The surface we are looking at belongs to a Lachnospiraceae protein containing a co-chaperone DjlA N-terminal domain. It is a largely helical patch of leucines and aromatic rings, with basic side chains along one edge and short loops that expose their backbone. An antibody Fv covers it.

Here is the target: MFEQDYIMRVIKEMVRMLLKLLFHIDTESPTAEVLKGAEQKETLESLLDMVDDGNINEAENRVWELVSEKSPDALEVALLFYSCLNDKTDDFLAEHDFQREEIKEGLDRLVSEYGLGSLASVFLEDI

And here is the starting antibody: VH: QITLKESGPTLVKPTQTLTLTCTFSGFSMAKDPGGYSWIRQPPGKALEWLALILWDDTKLNNPSLKSRLTVTKDTSKNQVVLTMTNMDPVDTATYYCARSEYRVFFRYWGQGTLVTVSS VL: DIQMTQSPSSLSTSVGDRVTITCRASQGIAFLLAWYQQKPGKAPKLLIYEISKLQSGVASRFSGSGSGTDFTFTISSLQPEDVATYFCQQSQSANPTFGQGTKLEIK

Co-folded model of the target and the binder:
């Protein structure tokens, strides 16, 4: 129980800080519009529909196809995808062959592929 | 039109604390997401980033100067304040405030203020 | 920390010439790389962001390219008003750093 609460907080803080520093988005603002582009918005909605249908691993595979060219637009979509996935319950994730630890693993890989490790770690020292 | 203006002392003695204020106009810190940085340039040398404060009070400091720097903001006055302790002649530089809207690229700069540290 | 090394440190060339300035990073940079122009007594001006994107209001003769650790800034045809010092800057790490600058002059 404590490990799952800790992992959820770490994921939340990683995503929040990266979105703030790189995209000036605050996911905790009730009025925030997080995506501006119509194609990016449609892409994220499609990924989240896959998640809601239980196809979590397939959705994540699509995210990794998007980030292969290391664009900033793909990074923004990927961060929002993991944020939304982290809002799911442990039971929902487990029911669909996924674990909360895999969200953290995906974020760690994303940070590594974009070379953002030093930036991400600065805000985690207090967790 | 967005403008930035640095204010504070232009001459400081060694060991004293420097306080600089940056005043923004043309936008509202309360309503507009943004990052606000202090950057200095010693005469004839490269720019050196000092600190960043985001609209939500998230802060970053240059790790080599972390113990000497404090950055704060006053959203109601559209101001960002830098405090730098234990000033030394090597800290003589032009000090700029800057605003980033995106990805810590500094789109808007103040005109700068030269701070001289001498006994 | 990521160190940014520019070359050349100074350059003197003629109006109309193509100018190329390079910047090398000590670590890889995905897209968080910018170029600035600074004239004497003035604050820097952002010209290029995200390696190759032109800032609004900047002349099209300025361009940027590169990937990994090697980045290039180009002026396609030097104009008299381009006399300045040019800097690269990374924000890939939690400590944004600048190149030492290239002073550009006209013969």
């Amino acid at each position: 129980m404590f490990e799952q609460d800790y992992i959820m907080r770490v994921i939340k803080e990683m995503v929040r800080m990266l979105l703030k520093l790189l995209f000036h988005i605050d996911t905790e603002s009730p009025t925030a519009e997080v995506l501006k582009g119509a194609e990016q918005k449609e892409t994220l909605e499609s990924l989240l529909d896959m998640v809601d249908d239980g196809n979590i691993n397939e959705a994540e595979n699509r995210v990794w196809e998007l980030v292969s060219e290391k664009s900033p637009d793909a990074l923004e979509v990927a961060l929002l995808f993991y944020s939304c996935l982290n809002d799911k319950t442990d039971d929902f994730l487990a029911e669909h062959d996924f674990q909360r630890e895999e969200i953290k693993e995906g974020l760690d890989r994303l940070v590594s592929e974009y070379g953002l490790g030093s930036l991400a770690s600065v805000f985690l020292e207090d967790i | 039109q967005i403008t930035l203006k640095e204010s504070g002392p232009t001459l400081v003695k060694p060991t004293q604390t420097l306080t600089l204020t940056c005043t923004f106009s043309g936008f509202s810190m309360a309503k507009d997401p943004g990052g606000y940085s202090w950057i200095r340039q010693p005469p004839g040398k490269a720019l050196e980033w000092l600190a960043l404060i985001l609209w939500d009070d998230t802060k970053l400091n240059n790790p080599s100067l972390k113990s000497r720097l404090t950055v704060t903001k006053d959203t109601s006055k559209n101001q960002v304040v830098l405090t730098m302790t234990n000033m030394d002649p090597v800290d003589t530089a032009t000090y700029y405030c800057a605003r980033s809207e995106y990805r810590v690229f500094f789109r808007y700069w103040g005109q700068g203020t030269l701070v001289t540290v001498s006994s | 920390d990521i160190q940014m090394t520019q070359s050349p440190s100074s350059l003197s060339t003629s109006v109309g010439d193509r100018v190329t300035i390079t910047c090398r990073a000590s670590q890889g940079i995905a897209f968080l790389l910018a170029w600035y122009q600074q004239k004497p007594g003035k604050a820097p001006k952002l010209l290029i962001y995200e390696i190759s994107k032109l800032q609004s209001g900047v002349a099209s003769r300025f361009s940027g390219s590169g990937s990994g650790t090697d980045f290039t800034f180009t002026i396609s045809s030097l104009q008299p008003e381009d006399v300045a010092t040019y800097f690269c800057q990374q924000s890939q790490s939690a400590n944004p750093t600048f190149g030492q600058g290239t002073k550009l002059e006209i013969k």

Antibody residues carry H: or L: for the heavy or light chain, numbered sequentially along each, and target residues have no prefix. All structures here are computer predictions, and every outcome is calculated from the modelled interface rather than measured. We will rank a series of variants, each against the current lead.

## Trial 1: CDR-L1

We begin with L:p.Ala30Phe, at an alanine that rests against the target's Tyr114. Computed binding is about the same, so the start remains the current lead. The phenylalanine keeps Tyr114 and reaches Lys70, but heavy-chain contacts with Leu21 and Pro72 drop away, perhaps cancelling the gain.

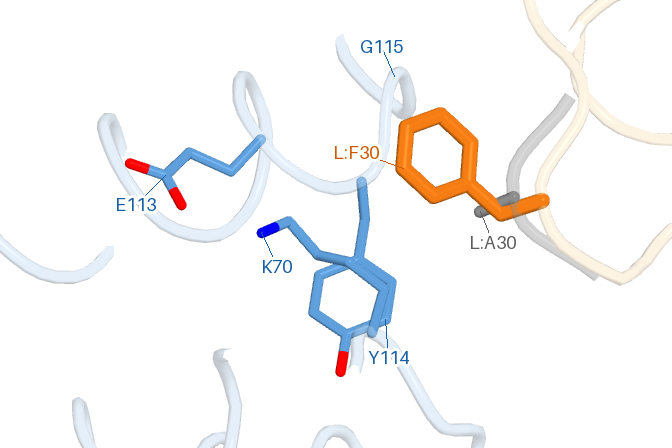
L:p.Ala30Phe near Lys70 and Tyr114, with the old side chain gray, the new one orange and target residues blue. Dashes in these pictures mark polar contacts in a single prediction; some don't hold up in repeat predictions, and the text doesn't count them.

## Trial 2: CDR-H2 and CDR-L3

Now consider H:p.Trp55Leu/L:p.Gln92Tyr. The tryptophan lies against Lys20, His24 and Ile25, while the glutamine hydrogen-bonds to the backbone of Tyr114 and Gly115. This pair comes out far behind in the prediction. The antibody cannot be placed reliably, so we have no new contacts to read. Lost tryptophan packing, crowding by tyrosine, or both could be responsible.

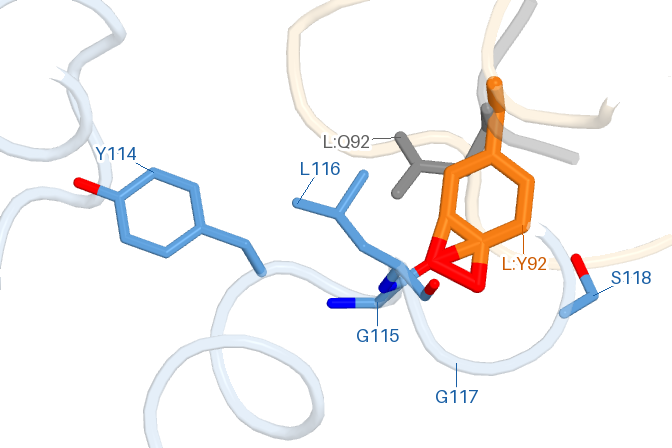
L:p.Gln92Tyr beside the target stretch from Tyr114 to Ser118.

## Trial 3: CDR-H3 and CDR-L3

H:p.Arg103Pro/L:p.Gln92Arg replaces the same glutamine, plus an arginine that touches Leu22, Phe23 and Pro72 and bonds to Leu22 backbone to backbone. By the model, this variant is much less likely to bind, and its position is again uncertain. Proline lacks an amide hydrogen and restricts the backbone, which could disrupt that pairing, but we cannot separate its effect from that of L:Arg92.

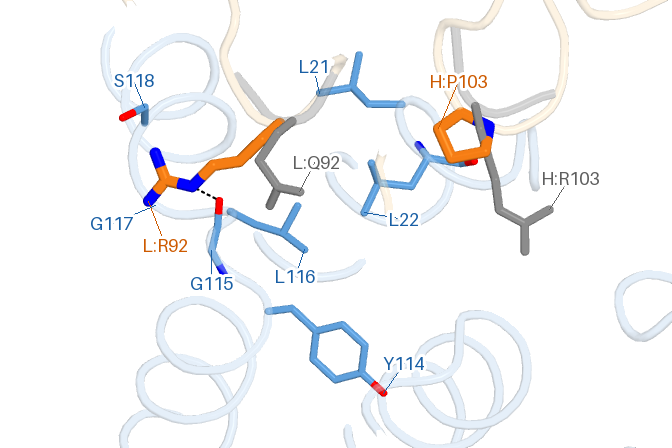
H:p.Arg103Pro/L:p.Gln92Arg with target residues Leu21, Leu22 and Tyr114 through Ser118.

## Trial 4: CDR-H2

With H:p.Thr58Ala, we remove a side chain that hydrogen-bonds to Lys20 and leans on Phe123. The mutation is predicted to be harmless, though no improvement, and we keep threonine. Alanine only grazes Met17 and Lys20, which suggests that the hydrogen bond contributes little.

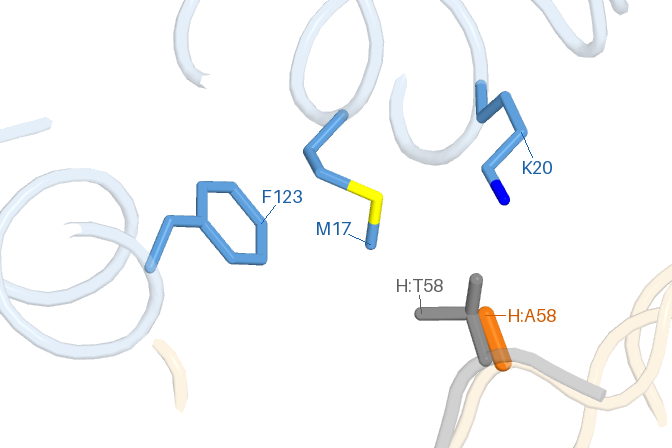
H:p.Thr58Ala among the target's Met17, Lys20 and Phe123.

## Trial 5: CDR-H2

Nearby, H:p.Asp56Tyr replaces an aspartate that forms salt bridges with Arg16 and Lys20, while sitting close to the like-charged Asp26. Computed binding goes down sharply, and no dependable arrangement of the complex emerges. A bulky, neutral ring probably cannot stand in for a compact acid at this basic edge.

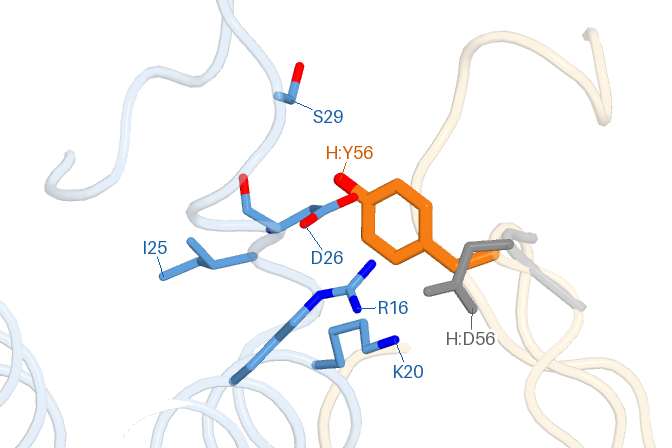
H:p.Asp56Tyr laid onto the earlier design's pose, near Arg16, Lys20 and Asp26.

## Trial 6: CDR-L3

L:p.Gln92Ala changes only the glutamine that bonds to the backbone of Tyr114 and Gly115. The variant comes out ahead in the prediction and becomes the current lead. Alanine merely brushes Tyr114, Gly115, Leu116 and Leu119, and H:Arg103 loses Pro72, so the contacts do not explain the gain. Possibly, fitting glutamine here costs more than its hydrogen bonds repay.

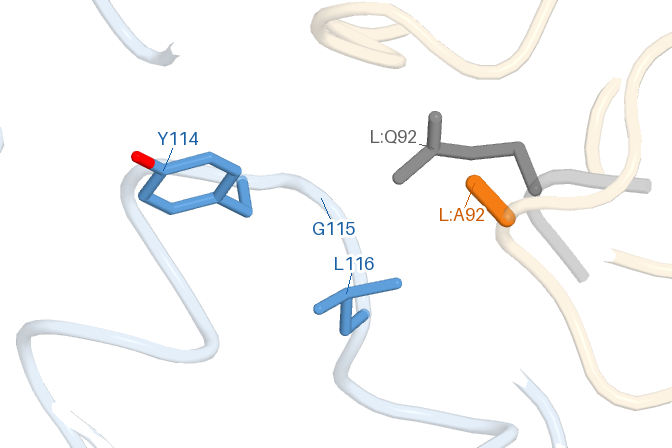
L:p.Gln92Ala facing the target's Tyr114, Gly115 and Leu116.

## Trial 7: CDR-H1 and CDR-H3

Next comes H:p.Gly35Pro/H:p.Arg103Ile. The glycine hardly reaches His24; the arginine now bonds to the backbone of Leu21 and Leu22 and lies against Leu22 and Phe23. Together the mutations are expected to help, and we carry both forward.

Proline settles against His24, which H:Trp55 releases. Isoleucine touches Leu22 and pairs with its backbone. Elsewhere, H:Asp56 gains a salt bridge to Arg16, and L:Leu32 meets Leu116. Proline may stiffen its loop while isoleucine suits the nonpolar surface, but neither is tested alone.

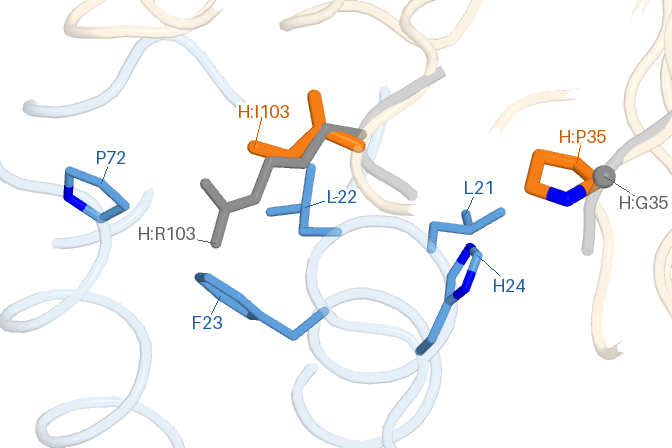
H:p.Gly35Pro/H:p.Arg103Ile with target residues Leu21 through His24 and Pro72.

## Trial 8: CDR-H2 and CDR-L2

H:p.Asp56Glu/L:p.Glu50Leu lengthens the acid paired with Arg16 and Lys20 and replaces a glutamate that skims Pro72. The combination is predicted to be very harmful. Neither new residue holds a consistent contact, and light-chain hydrogen bonds to Gly115 and Ser118 disappear. The acid's reach may matter as well as its charge, although the leucine could also be the cause.

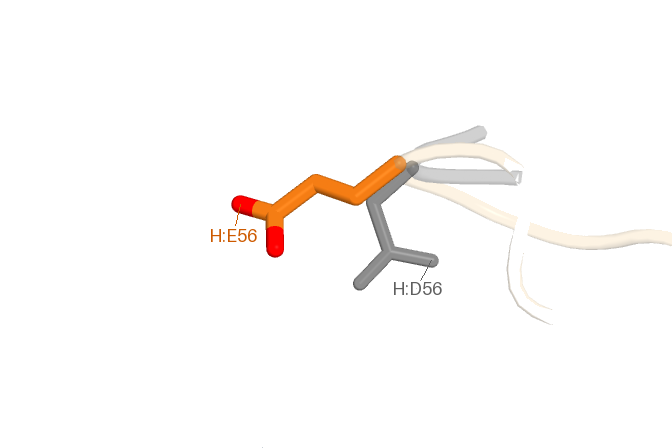
H:p.Asp56Glu, with the old binder laid onto the new pose and no target residue close enough to draw.

## Trial 9: CDR-L3

L:p.Ser93Gly removes a side chain in faint contact with Ser118 and Leu119. Computed binding goes up, and this becomes the current lead. Glycine itself stays marginal to the interface. Its neighbour L:Ala94 shifts from Leu119 and Val122 onto Ser118, while H:Asp56 loses Arg16. Those contacts offer no clear explanation; glycine may let the loop adopt a less strained shape.

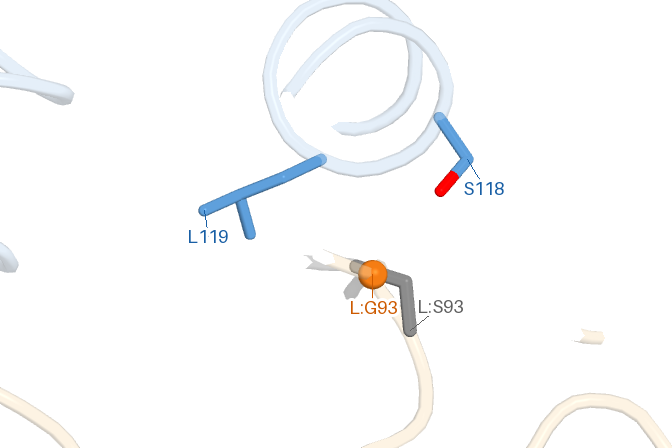
L:p.Ser93Gly next to the target's Ser118 and Leu119.

## Trial 10: CDR-L1

What about L:p.Phe31Tyr? This ring nestles among Ser71, Pro72, Leu75 and Tyr114. The prediction is essentially level, and phenylalanine stays. Tyrosine keeps the same partners, and H:Ile103 picks up packing with Leu21. The ring apparently does the work, with little use for a hydroxyl.

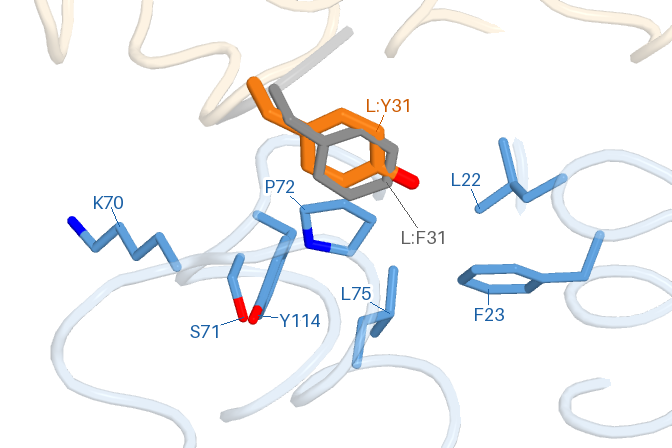
L:p.Phe31Tyr amid the target's Ser71, Pro72, Leu75 and Tyr114.

## Trial 11: CDR-H1 and CDR-H3

In H:p.Pro33Gly/H:p.Ile103His, the outgoing proline touches His24, while the isoleucine rests on Leu22 and, in the current lead, pairs with the backbone of Leu21. The variant is more likely to bind, by the model, and we keep both mutations.

Histidine lies against Leu22 and Phe23, bonds to the Leu22 backbone through its side chain and main chain, and adds a main-chain bond to His24. Glycine has no lasting contact. Around them, H:Pro35 engages His24, H:Trp55 meets Ile25 and H:Val104 meets Leu21, though H:Tyr102 loses Phe23 and L:Leu32 loses Leu116. A polar ring plausibly suits exposed backbone beside nonpolar side chains, but the credit belongs to the pair.

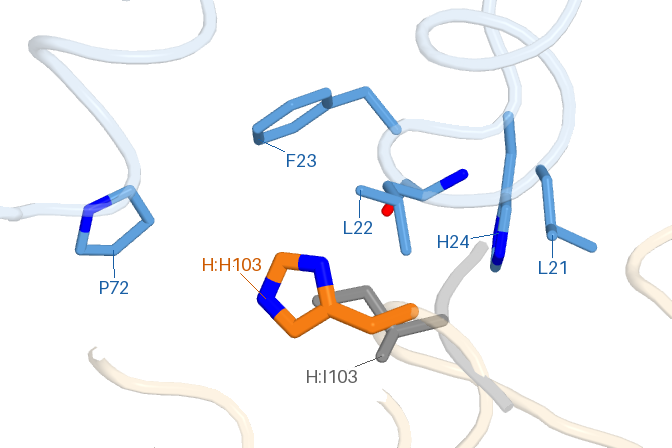
H:p.Ile103His alongside target residues Leu21 through His24 and Pro72.

## Trial 12: CDR-H2

H:p.Thr58Met returns us to the threonine, now touching Met17 and hydrogen-bonding to Lys20. Computed binding hardly moves, so the current lead stands. Methionine spreads across Met17, Lys20 and Phe123 without the hydrogen bond. Since alanine also ranks level with threonine, this position seems tolerant of both size and polarity.

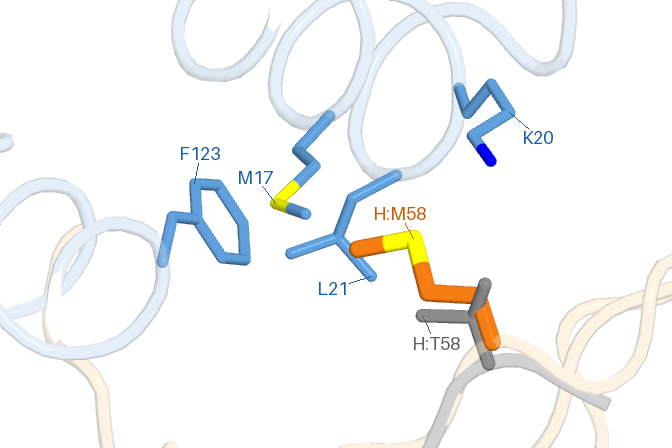
H:p.Thr58Met with the target's Met17, Lys20, Leu21 and Phe123.

## Trial 13: CDR-H2 and CDR-L3

Take H:p.Trp55Leu/L:p.Ala92Thr. The tryptophan spans Lys20, His24 and Ile25, and the alanine sits lightly by Tyr114, Gly115, Leu116 and Leu119. These mutations are expected to hurt, and we leave them behind. Leucine finds no stable partner. Threonine presses on Gly115 and Leu116, and L:Gln27 loses its bond to Gly115, although other light-chain packing increases. Losing the broad indole is a plausible cause, as is crowding at L:92.

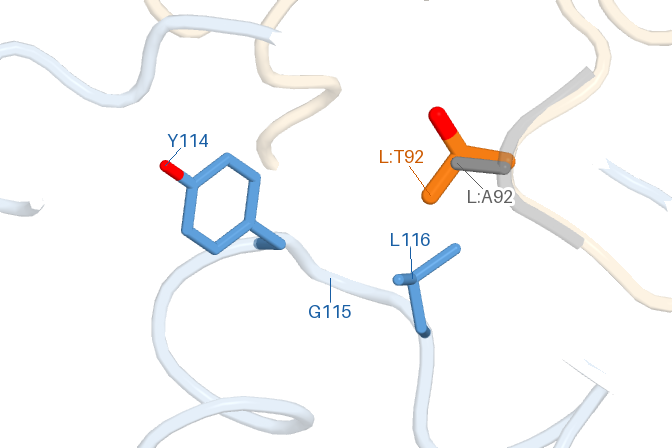
L:p.Ala92Thr beside the target's Tyr114, Gly115 and Leu116.

## Trial 14: CDR-H1 and CDR-L3

H:p.Gly34Val/L:p.Gly93Tyr gives side chains to two glycines, the first just reaching His24 and the second Ser118 and Leu119. In the prediction, the variant falls far behind. Valine contacts His24 and tyrosine contacts Ser118, but H:Trp55 comes off His24 and Ile25, and H:Leu60 trades Val122 for Leu21 and Phe123. Added bulk at either site may displace more useful packing.

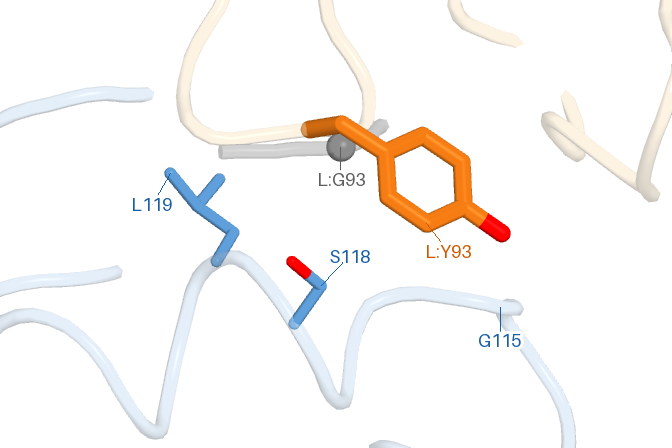
L:p.Gly93Tyr near the target's Gly115, Ser118 and Leu119.

## Trial 15: CDR-H1 and CDR-L3

H:p.Pro35Gly/L:p.Ala92Val changes the proline resting on His24 and the alanine skimming the region around Gly115. Computed binding drops steeply. Glycine scarcely reaches His24, while valine sits against Gly115 and Leu116. CDR-H2 loses packing with Met17, Leu21 and Ile25, though H:Gly33 and H:Tyr102 gain contacts. A looser heavy-chain loop or a branched residue at L:92 could each be to blame.

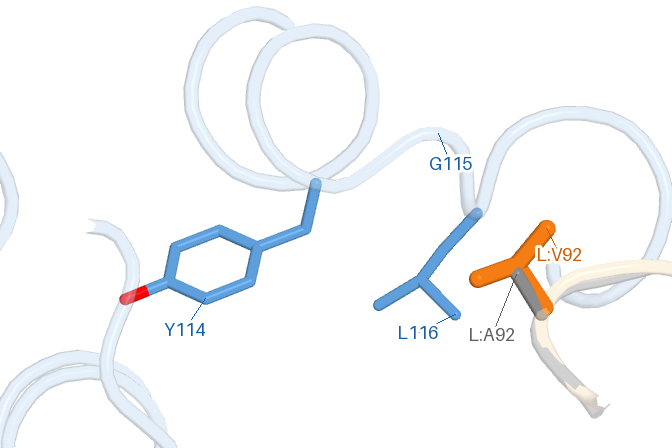
L:p.Ala92Val opposite the target's Tyr114, Gly115 and Leu116.

## Trial 16: CDR-L1

L:p.Leu32Ile moves the branch point of a side chain at the fringe of Leu22 and Leu116. The mutation is predicted to be neutral, and we retain leucine. Isoleucine makes firmer contact with Leu116, apparently too modest a difference to matter.

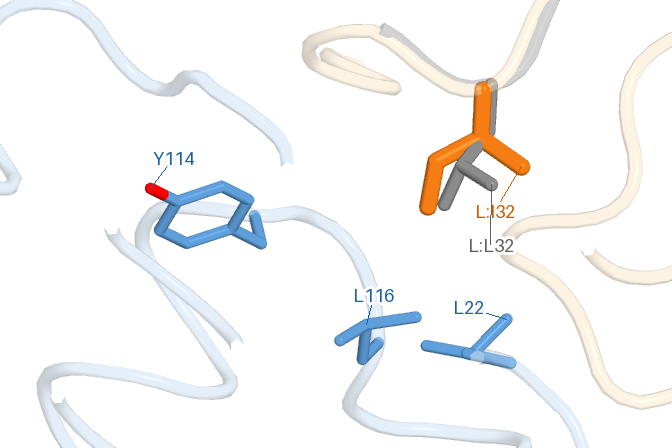
L:p.Leu32Ile with the target's Leu22, Tyr114 and Leu116.

## What this surface asks for

The best design overall is the one from trial 11, far ahead of the start in the prediction. Relative to that start, it carries H:p.Pro33Gly/H:p.Gly35Pro/H:p.Arg103His/L:p.Gln92Ala/L:p.Ser93Gly, and its interface is modelled with confidence.

Here is its sequence: VH: QITLKESGPTLVKPTQTLTLTCTFSGFSMAKDGGPYSWIRQPPGKALEWLALILWDDTKLNNPSLKSRLTVTKDTSKNQVVLTMTNMDPVDTATYYCARSEYHVFFRYWGQGTLVTVSS VL: DIQMTQSPSSLSTSVGDRVTITCRASQGIAFLLAWYQQKPGKAPKLLIYEISKLQSGVASRFSGSGSGTDFTFTISSLQPEDVATYFCQQSAGANPTFGQGTKLEIK

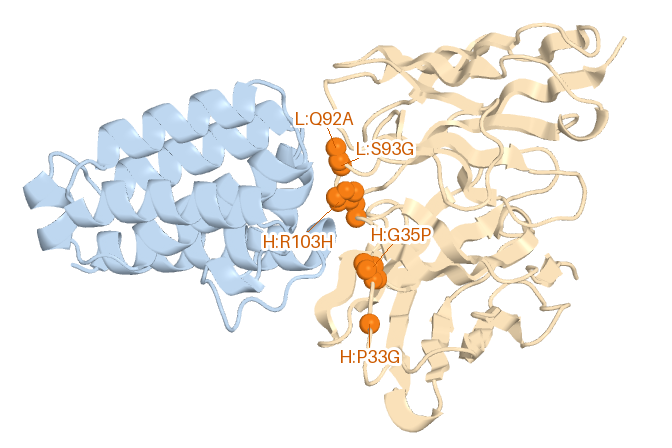
The whole final complex, with the target pale blue, the binder pale orange and side chains that differ from the start as orange spheres.

So what do the predictions favor? Along the target stretch from Lys20 to Ile25, they favor a short acid at H:56 to pair with Lys20, and a broad aromatic at H:55. They also favor histidine at H:103, combining packing with backbone hydrogen bonds, and proline at H:35 against His24, accompanied by glycines at H:33 and H:34. Of these positions, only H:56 is tested alone, so the other preferences rest on paired mutations.

On the light chain, the modelled interface relies on an aromatic ring at L:31, either phenylalanine or tyrosine, against Pro72, Leu75 and Tyr114. Facing Gly115 through Leu119, the predictions favor small residues: alanine at L:92 and glycine at L:93 each raise computed binding as single mutations. H:58, L:30 and L:32 tolerate the replacements tried, with no clear predicted benefit from extra packing.

The predictions argue against tyrosine at H:56 and, on the evidence of pairs, against lengthening that acid, shrinking H:Trp55, putting proline at H:103, or adding bulk at H:34, L:92 or L:93. Above all, they favor close packing around Lys20 through Ile25, with CDR-L3 kept small where it meets the target.